# Fitting an antibody to the helices of a sigma-70 region 2 domain

A helical protein surface poses a mixed chemical problem: a binder must cover its hydrophobic patches while offering partners to the charges and backbone groups that lose contact with water. Here the target is an RNA polymerase sigma-70 region 2 domain-containing protein from the FCB group of bacteria, and the binder is an antibody Fv.

Target sequence: MDTVSRGVLLNLELHDAQLVSAVLAGDRSAYDVLRRRYKNLVYGVALSLIEGFDDAESAAQESFVQAYLTLDRLENPDRFGAWVNGICCNISRM

Starting design: VH: QVQLVQSGAEVKKPGSSVKVSCKASGYTLTYDAIHWVRQAPGQGLEWIGYIVPSAGLTEYNQNFKDKATITADESTNTAYMELSSLRSEDTAFYFCARLYGGKQYWGQGTTVTVSS VL: DIQLTQSPSSLSASVGDRVTMSCKSSQSLYDDFVGISELAWYQQKPGKAPKLLIYWASTLKSGVPSRFSGSGSGTDFTLTISSLQPEDIATYYCHQSYNGRTFGGGTKLEIK

Predicted starting complex, target first:
């Protein structure tokens, strides 16, 4: 099964809900697509709340880690972007 | 209150096919993944594959690529697994399951018996 | 394909004993980004669906008795029952979700 390389290529064209579903199935490459899609948006949110580029980058990265660990709590998979931004806001206030 | 309810036991002749259903309640199957797992009598668990209905994606264990076909009907919130060209070694207990982190749900299982 | 090797294949112990069993993976199951290993432990009794005990190597599923614990990372994993109870008679399977899905061959646990 050639899931690593083909999964990344196919997943680039999927909508957020489809990518979330694939991650829940165990397709970790689908999560790489979600991270790439939203990394700059989430980083921008962190920068708006945190002084220092390194601290903001760390908060953005931690936001994606927490989103992965709690992904099964996302009720509307089309809302992944807004959801991970909310996680970032919570982390950044700490 | 999430449940996966499978269709009943099947007795089939060699060379025929069988389609096992797995109806989800308490959540929408469209945005999730359903796995199929079998267990032959006295044997361990063997992963067959999964479907992601919203993406139209399936993945199969190599040993089942020519044996199993996994589909879903989003309008009835039901996943299916069809086994073709049945042989006696396909006699097993078949489970559907949602397998992510701590929120896992298993169907009750379906016995498929292949005998002449 | 990732292979999982469980040992021993069967195990007999007395009520109250500390029981350990092993699962070894042919490849690392550790995800460097999230910092977890994609390994689960299941308990299965005859005629029943498997029941999740441990996920991500060491996270105890809610509702599972605290006498169960999981340890290990990467390729070597252990399930421990700190004080064996009669209801723990079952077959135990490890399962990886790092790439595809694989079950170990199982460890059958019996009470002496």
């Amino acid at each position: 099964m050639d899931t690593v390389s083909r999964g990344v290529l196919l997943n680039l064209e999927l909508h957020d809900a489809q990518l979330v579903s694939a991650v829940l199935a165990g397709d970790r490459s689908a999560y790489d697509v979600l991270r790439r899609r939203y990394k700059n948006l989430v980083y921008g949110v962190a920068l708006s709340l945190i002084e220092g580029f390194d601290d903001a980058e760390s908060a953005a990265q931690e936001s994606f880690v927490q989103a992965y660990l709690t992904l099964d709590r996302l009720e509307n998979p089309d809302r992944f972007g807004a959801w991970v931004n909310g996680i970032c806001c919570n982390i950044s206030r700490m | 209150q999430v449940q996966l309810v499978q269709s009943g036991a099947e007795v089939k002749k060699p060379g025929s096919s069988v389609k096992v259903s797995c109806k989800a309640s308490g959540y929408t199957l469209t945005y999730d993944a359903i796995h199929w797992v079998r267990q032959a009598p006295g044997q361990g668990l063997e992963w067959i594959g999964y479907i992601v209905p919203s993406a139209g994606l399936t993945e199969y264990n190599q040993n089942f690529k020519d044996k199993a076909t996994i589909t879903a009907d989003e309008s009835t919130n039901t996943a299916y697994m069809e086994l073709s060209s049945l042989r006696s070694e396909d006699t097993a207990f078949y489970f559907c399951a949602r397998l992510y982190g701590g929120k896992q749900y298993w169907g009750q299982g379906t016995t498929v018996t292949v005998s002449s | 394909d990732i292979q999982l090797t469980q040992s021993p294949s069967s195990l007999s112990a007395s009520v109250g004993d500390r029981v350990t069993m092993s699962c070894k993976s042919s490849q690392s199951l550790y995800d460097d980004f999230v910092g977890i290993s994609e390994l689960a432990w299941y308990q299965q009794k005859p005629g029943k669906a498997p029941k999740l005990l441990i996920y991500w190597a060491s996270t105890l599923k809610s509702g599972v008795p605290s006498r169960f614990s999981g340890s290990g990372s990467g390729t070597d994993f252990t399930l421990t029952i700190s004080s064996l109870q009669p209801e723990d008679i079952a077959t135990y399977y490890c399962h990886q979700s790092y790439n595809g899905r694989t079950f170990g061959g199982g460890t059958k646990l019996e009470i002496k």

Heavy-chain residues carry the prefix H:, light-chain residues L:, and target residues none. Numbering runs sequentially along each chain. Nothing here is measured in a laboratory; all structures and outcomes are computed.

In the starting model, H:Tyr31 lies against Ala17 and Pro77, while H:Ala33 and H:Tyr50 meet Ala25. L:Asp31 forms a salt bridge with Arg28, and L:Phe33 rests on Arg35, Gln61, Phe64 and Val65.

## Step 1: Aspartate in place of both H:Ala33 and H:Gly102

With two new aspartates, the antibody is predicted to bind far worse than the starting design. H:Ala33 originally sits against Ala25, and H:Gly102 grazes Asp72. The variant cannot be placed reliably. Burying a charge beside Ala25 or repelling Asp72 could be responsible, but the pair cannot be separated. Both are dropped.

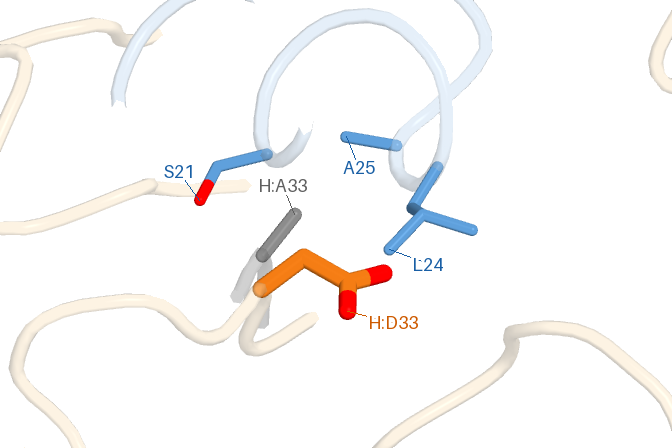
Aspartate in place of H:Ala33 near Ser21, Leu24 and Ala25, with the old side chain gray, the new one orange and target residues blue. Dashes in these pictures mark polar contacts in a single prediction; some don't hold up in repeat predictions, and the text doesn't count them.

## Step 2: Isoleucine in place of H:Val52

Isoleucine is expected to make little difference. One carbon larger, it keeps valine's contact with Ser21 and also reaches Ala22. Meanwhile H:Ala55 loses Leu14 and L:Phe33 loses Gln61, perhaps offsetting the gain. Valine stays.

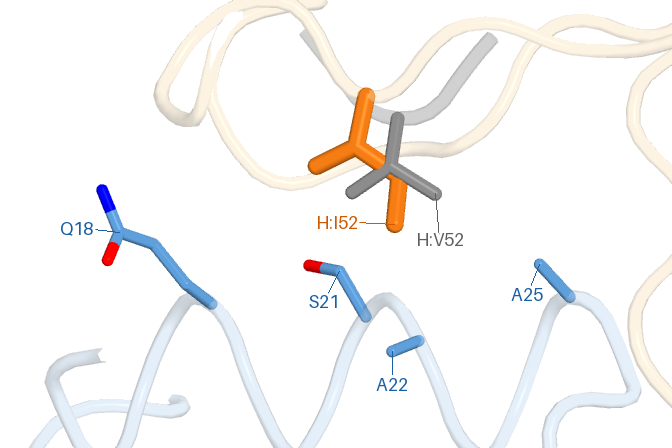
Isoleucine in place of H:Val52, with Ser21 and Ala22.

## Step 3: Tryptophan in place of L:Tyr98

Tryptophan leaves predicted binding about level. Both residues lie against Arg28 and share a backbone hydrogen bond with it, so either aromatic ring appears to serve. L:Phe33 slips away from Gln61, and the change is not kept.

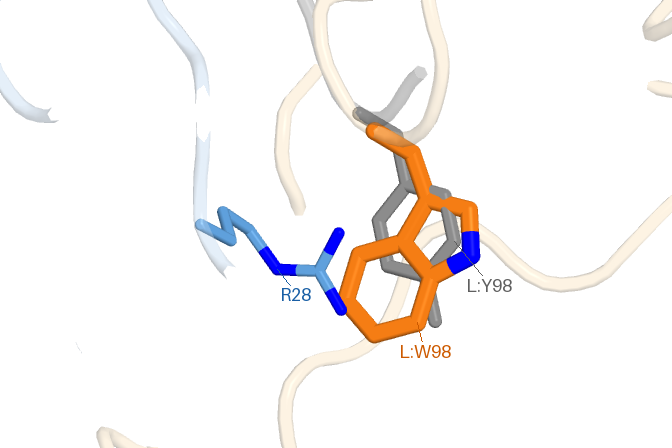
Tryptophan in place of L:Tyr98, beside Arg28.

## Step 4: Tyrosine in place of H:His35

Tyrosine here is expected to hurt badly. The histidine only brushes Ala25, yet without it no dependable complex emerges. This position usually faces the junction of the heavy and light domains, so replacing it may disturb the support beneath the loops. Histidine stays.

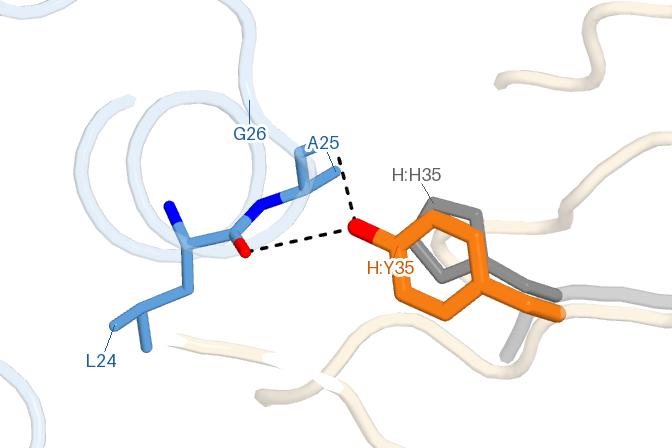
Tyrosine in place of H:His35, near Leu24, Ala25 and Gly26.

## Step 5: Methionine in place of L:Ile36

The methionine variant is predicted to bind worse. It touches Leu69 as isoleucine does, L:Phe33 gains the target's Tyr31 and Tyr68, and H:Lys103 gains a backbone hydrogen bond with Asp72. However, L:Phe33 loses Gln61, and L:Arg101 loses its hydrogen bond to the Ala25 backbone. The losses may outweigh the gains, and isoleucine is retained.

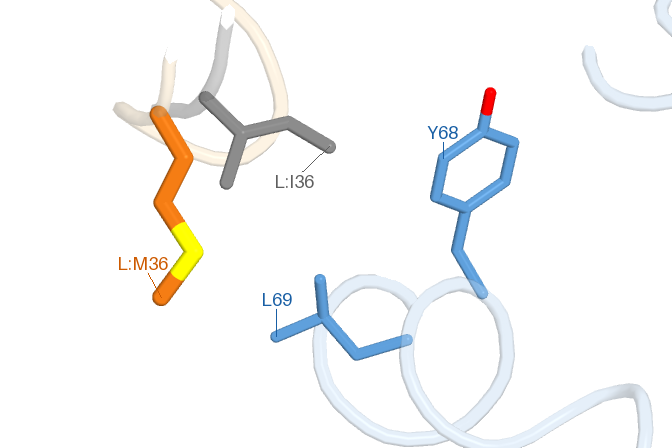
Methionine in place of L:Ile36, with Tyr68 and Leu69.

## Step 6: Phenylalanine in place of H:Leu57 and leucine in place of L:Ile36

Together, phenylalanine and leucine are expected to hurt greatly. Beforehand, H:Leu57 skims Asn11 and Leu14, and L:Ile36 leans on Leu69. Both positions remain hydrophobic, which suggests a problem of shape, but the new arrangement is too uncertain to assign blame. Neither change is kept.

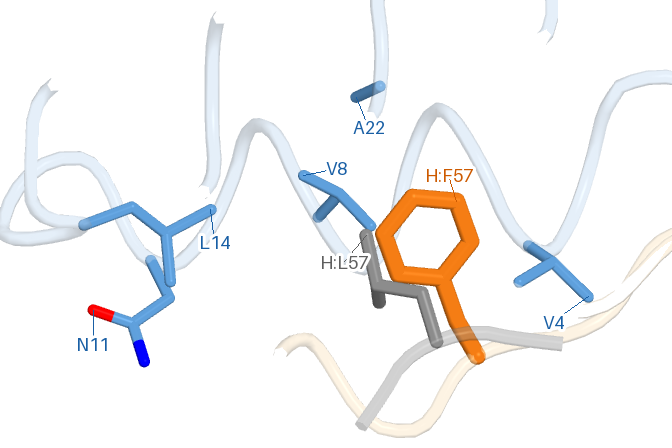
Phenylalanine in place of H:Leu57, near Asn11, Leu14 and Ala22.

## Step 7: Serine in place of H:Arg98

Predicted binding is far worse with serine. The arginine has only a marginal contact with Leu24, and the variant has no trustworthy placement, so contacts do not explain the drop. An arginine at the base of the third heavy-chain loop often braces that loop, and may do so here. It stays.

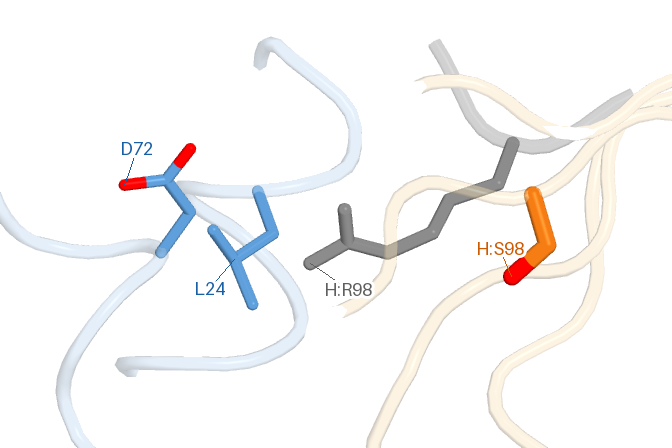
Serine in place of H:Arg98, overlaid on the earlier design's pose, with Leu24 and Asp72.

## Step 8: Glycine in place of L:Arg101

Cutting this arginine back to glycine is expected to hurt severely. Arginine donates a hydrogen bond to the Ala25 backbone, whereas the variant finds no convincing position on the target. Losing that donor is a plausible cause, as is a floppier loop. The starting design remains the best design so far.

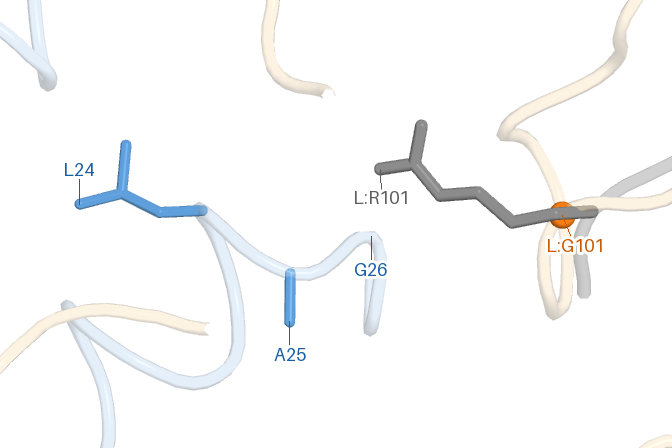
Glycine in place of L:Arg101, near Leu24, Ala25 and Gly26.

## Step 9: Methionine in place of H:Ser54 and valine in place of L:Tyr98

The design with methionine and valine is predicted to bind worse. Serine's backbone hydrogen bond with Gln18 gives way to a faint touch, and H:Ala55 loses Leu14. Valine just grazes Gly26 and Arg28, lacking tyrosine's packing and hydrogen bond. Either change could account for the result, and both are discarded.

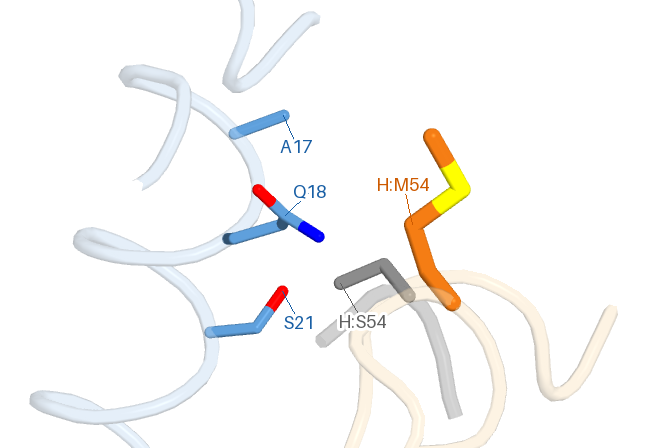
Methionine in place of H:Ser54, with Ala17, Gln18 and Ser21.

## Step 10: Methionine in place of H:His35

Methionine is expected to hurt a great deal. Histidine's light touch on Ala25 is replaced by a complex too uncertain to read. Since both an aromatic ring and a flexible chain fare poorly, histidine's compact shape and polar nitrogens may matter. It is retained.

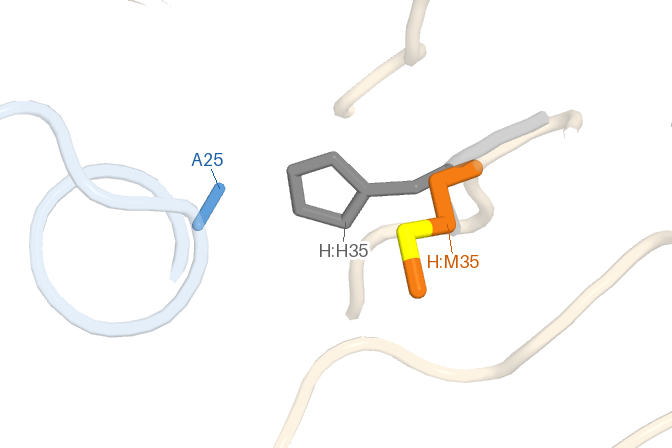
Methionine in place of H:His35, beside Ala25.

## Step 11: Histidine in place of H:Gly101

Histidine here is expected to help. Glycine has no consistent target contact, while histidine just reaches Asp72; H:Ala55 also loses Leu14. These contacts explain little, though a side chain may restrict the loop's motion or offer the carboxylate a polar neighbor. This becomes the best design so far.

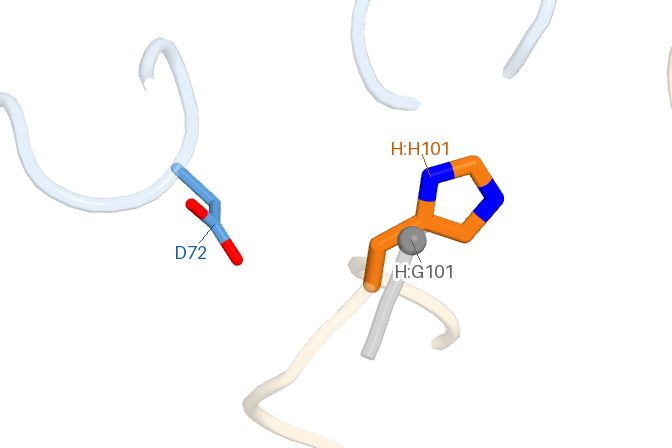
Histidine in place of H:Gly101, near Asp72.

## Step 12: Histidine in place of L:Ser97 and tyrosine in place of L:Arg101

With histidine and tyrosine added, the antibody is predicted to bind worse than the best design so far. Histidine brushes Gly26 much as serine does. Tyrosine skims Ala25 and Gly26 without arginine's hydrogen bond to the backbone. That loss is a likely cause, though it is not isolated. The pair is dropped.

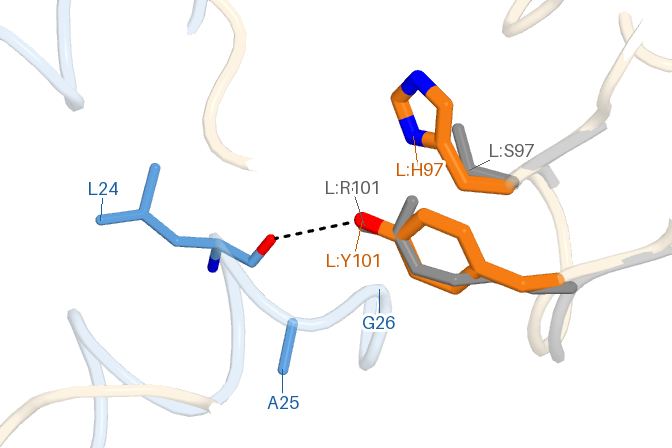
Tyrosine in place of L:Arg101 and histidine in place of L:Ser97, with Leu24, Ala25 and Gly26.

## Step 13: Phenylalanine in place of H:Ala55 and glutamine in place of L:Val34

Phenylalanine and glutamine together are predicted to be roughly neutral. Phenylalanine adds Ala17 to alanine's contact with Gln18, and glutamine meets Tyr68 as valine does. The antibody shifts, bringing H:Leu57 onto Ala22 but breaking the hydrogen bond between H:Ser54 and Gln18. The trade appears even, and neither change is adopted.

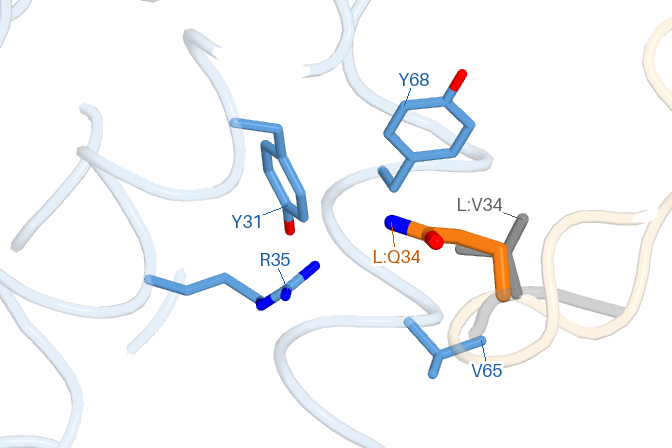
Glutamine in place of L:Val34, with the target's Tyr31, Arg35, Val65 and Tyr68.

## Step 14: Arginine in place of H:Tyr100 and glutamine in place of L:Arg101

The arginine and glutamine variant is predicted to bind better. Where tyrosine lies against Leu24, the new arginine lies against Asp72, plausibly suiting its negative charge, although no salt bridge is seen. Glutamine's amide preserves the hydrogen bond to the Ala25 backbone, suggesting that this position needs a donor more than a charge. Neither can be credited alone, and both join H:His101 in the best design so far.

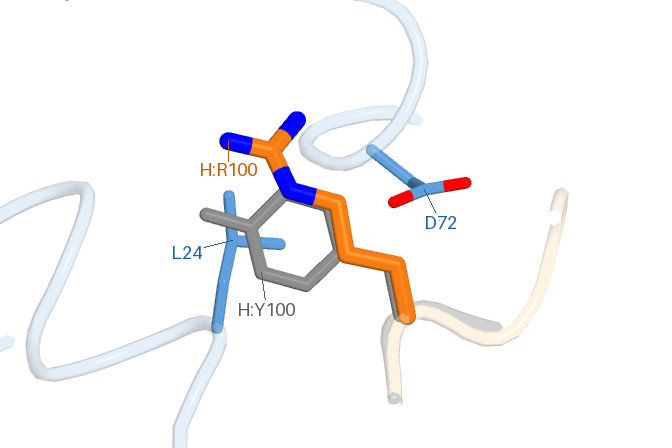
Arginine in place of H:Tyr100, with Leu24 and Asp72.

## Step 15: Valine in place of H:Tyr50

Valine is expected to hurt sharply. Tyrosine sits snugly against Ala25, which the shorter side chain scarcely reaches. H:His35 also loses its packing on Ala25, although L:Ile36 gains Leu69. The ring probably helps enclose this small target residue, and tyrosine stays.

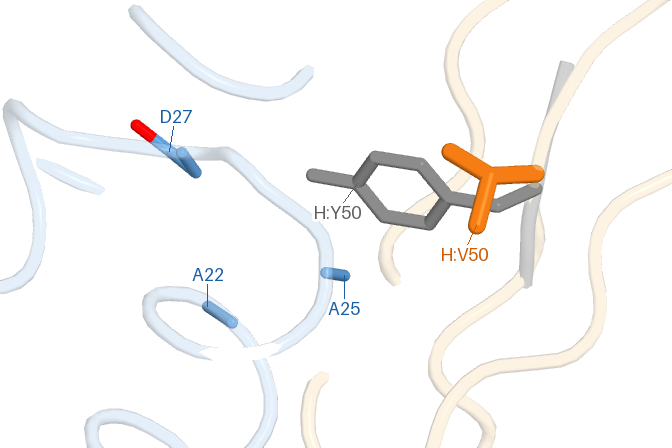
Valine in place of H:Tyr50, near Ala22, Ala25 and Asp27.

## The resulting design

The best design overall comes from step 14, with histidine in place of H:Gly101, arginine in place of H:Tyr100 and glutamine in place of L:Arg101. It is predicted to bind far better than the start, with moderate confidence in the modelled interface.

Final design: VH: QVQLVQSGAEVKKPGSSVKVSCKASGYTLTYDAIHWVRQAPGQGLEWIGYIVPSAGLTEYNQNFKDKATITADESTNTAYMELSSLRSEDTAFYFCARLRHGKQYWGQGTTVTVSS VL: DIQLTQSPSSLSASVGDRVTMSCKSSQSLYDDFVGISELAWYQQKPGKAPKLLIYWASTLKSGVPSRFSGSGSGTDFTLTISSLQPEDIATYYCHQSYNGQTFGGGTKLEIK

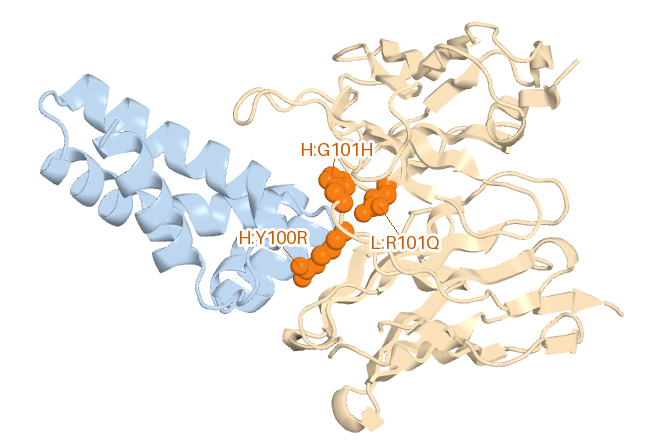
The whole final complex, with the target pale blue, the binder pale orange and the changed side chains as orange spheres.

## What this target wants from a binder

The predictions favor a close enclosure around Ala25: small H:Ala33, compact H:His35 and aromatic H:Tyr50, with a donor such as L:Gln101 reaching the target backbone. Arg28 is served by acidic L:Asp31 and an aromatic ring at L:98. H:Tyr31 covers Ala17 and Pro77, and small, polar H:Ser54 meets Gln18. Hydrophobic L:Phe33, L:Val34 and L:Trp56 cover the patch from Phe64 to Leu69, where L:Glu38 hydrogen-bonds to Tyr68.

Near Asp72, the favored loop carries H:Arg100 and H:His101, with H:Gly102 making a backbone hydrogen bond. The predictions argue against introducing aspartates at H:33 and H:102 together, shrinking H:Tyr50, putting methionine at L:36 or giving up the hydrogen bond from L:101. They also favor leaving H:His35 and H:Arg98 alone, since a residue with little initial target contact may still support the site.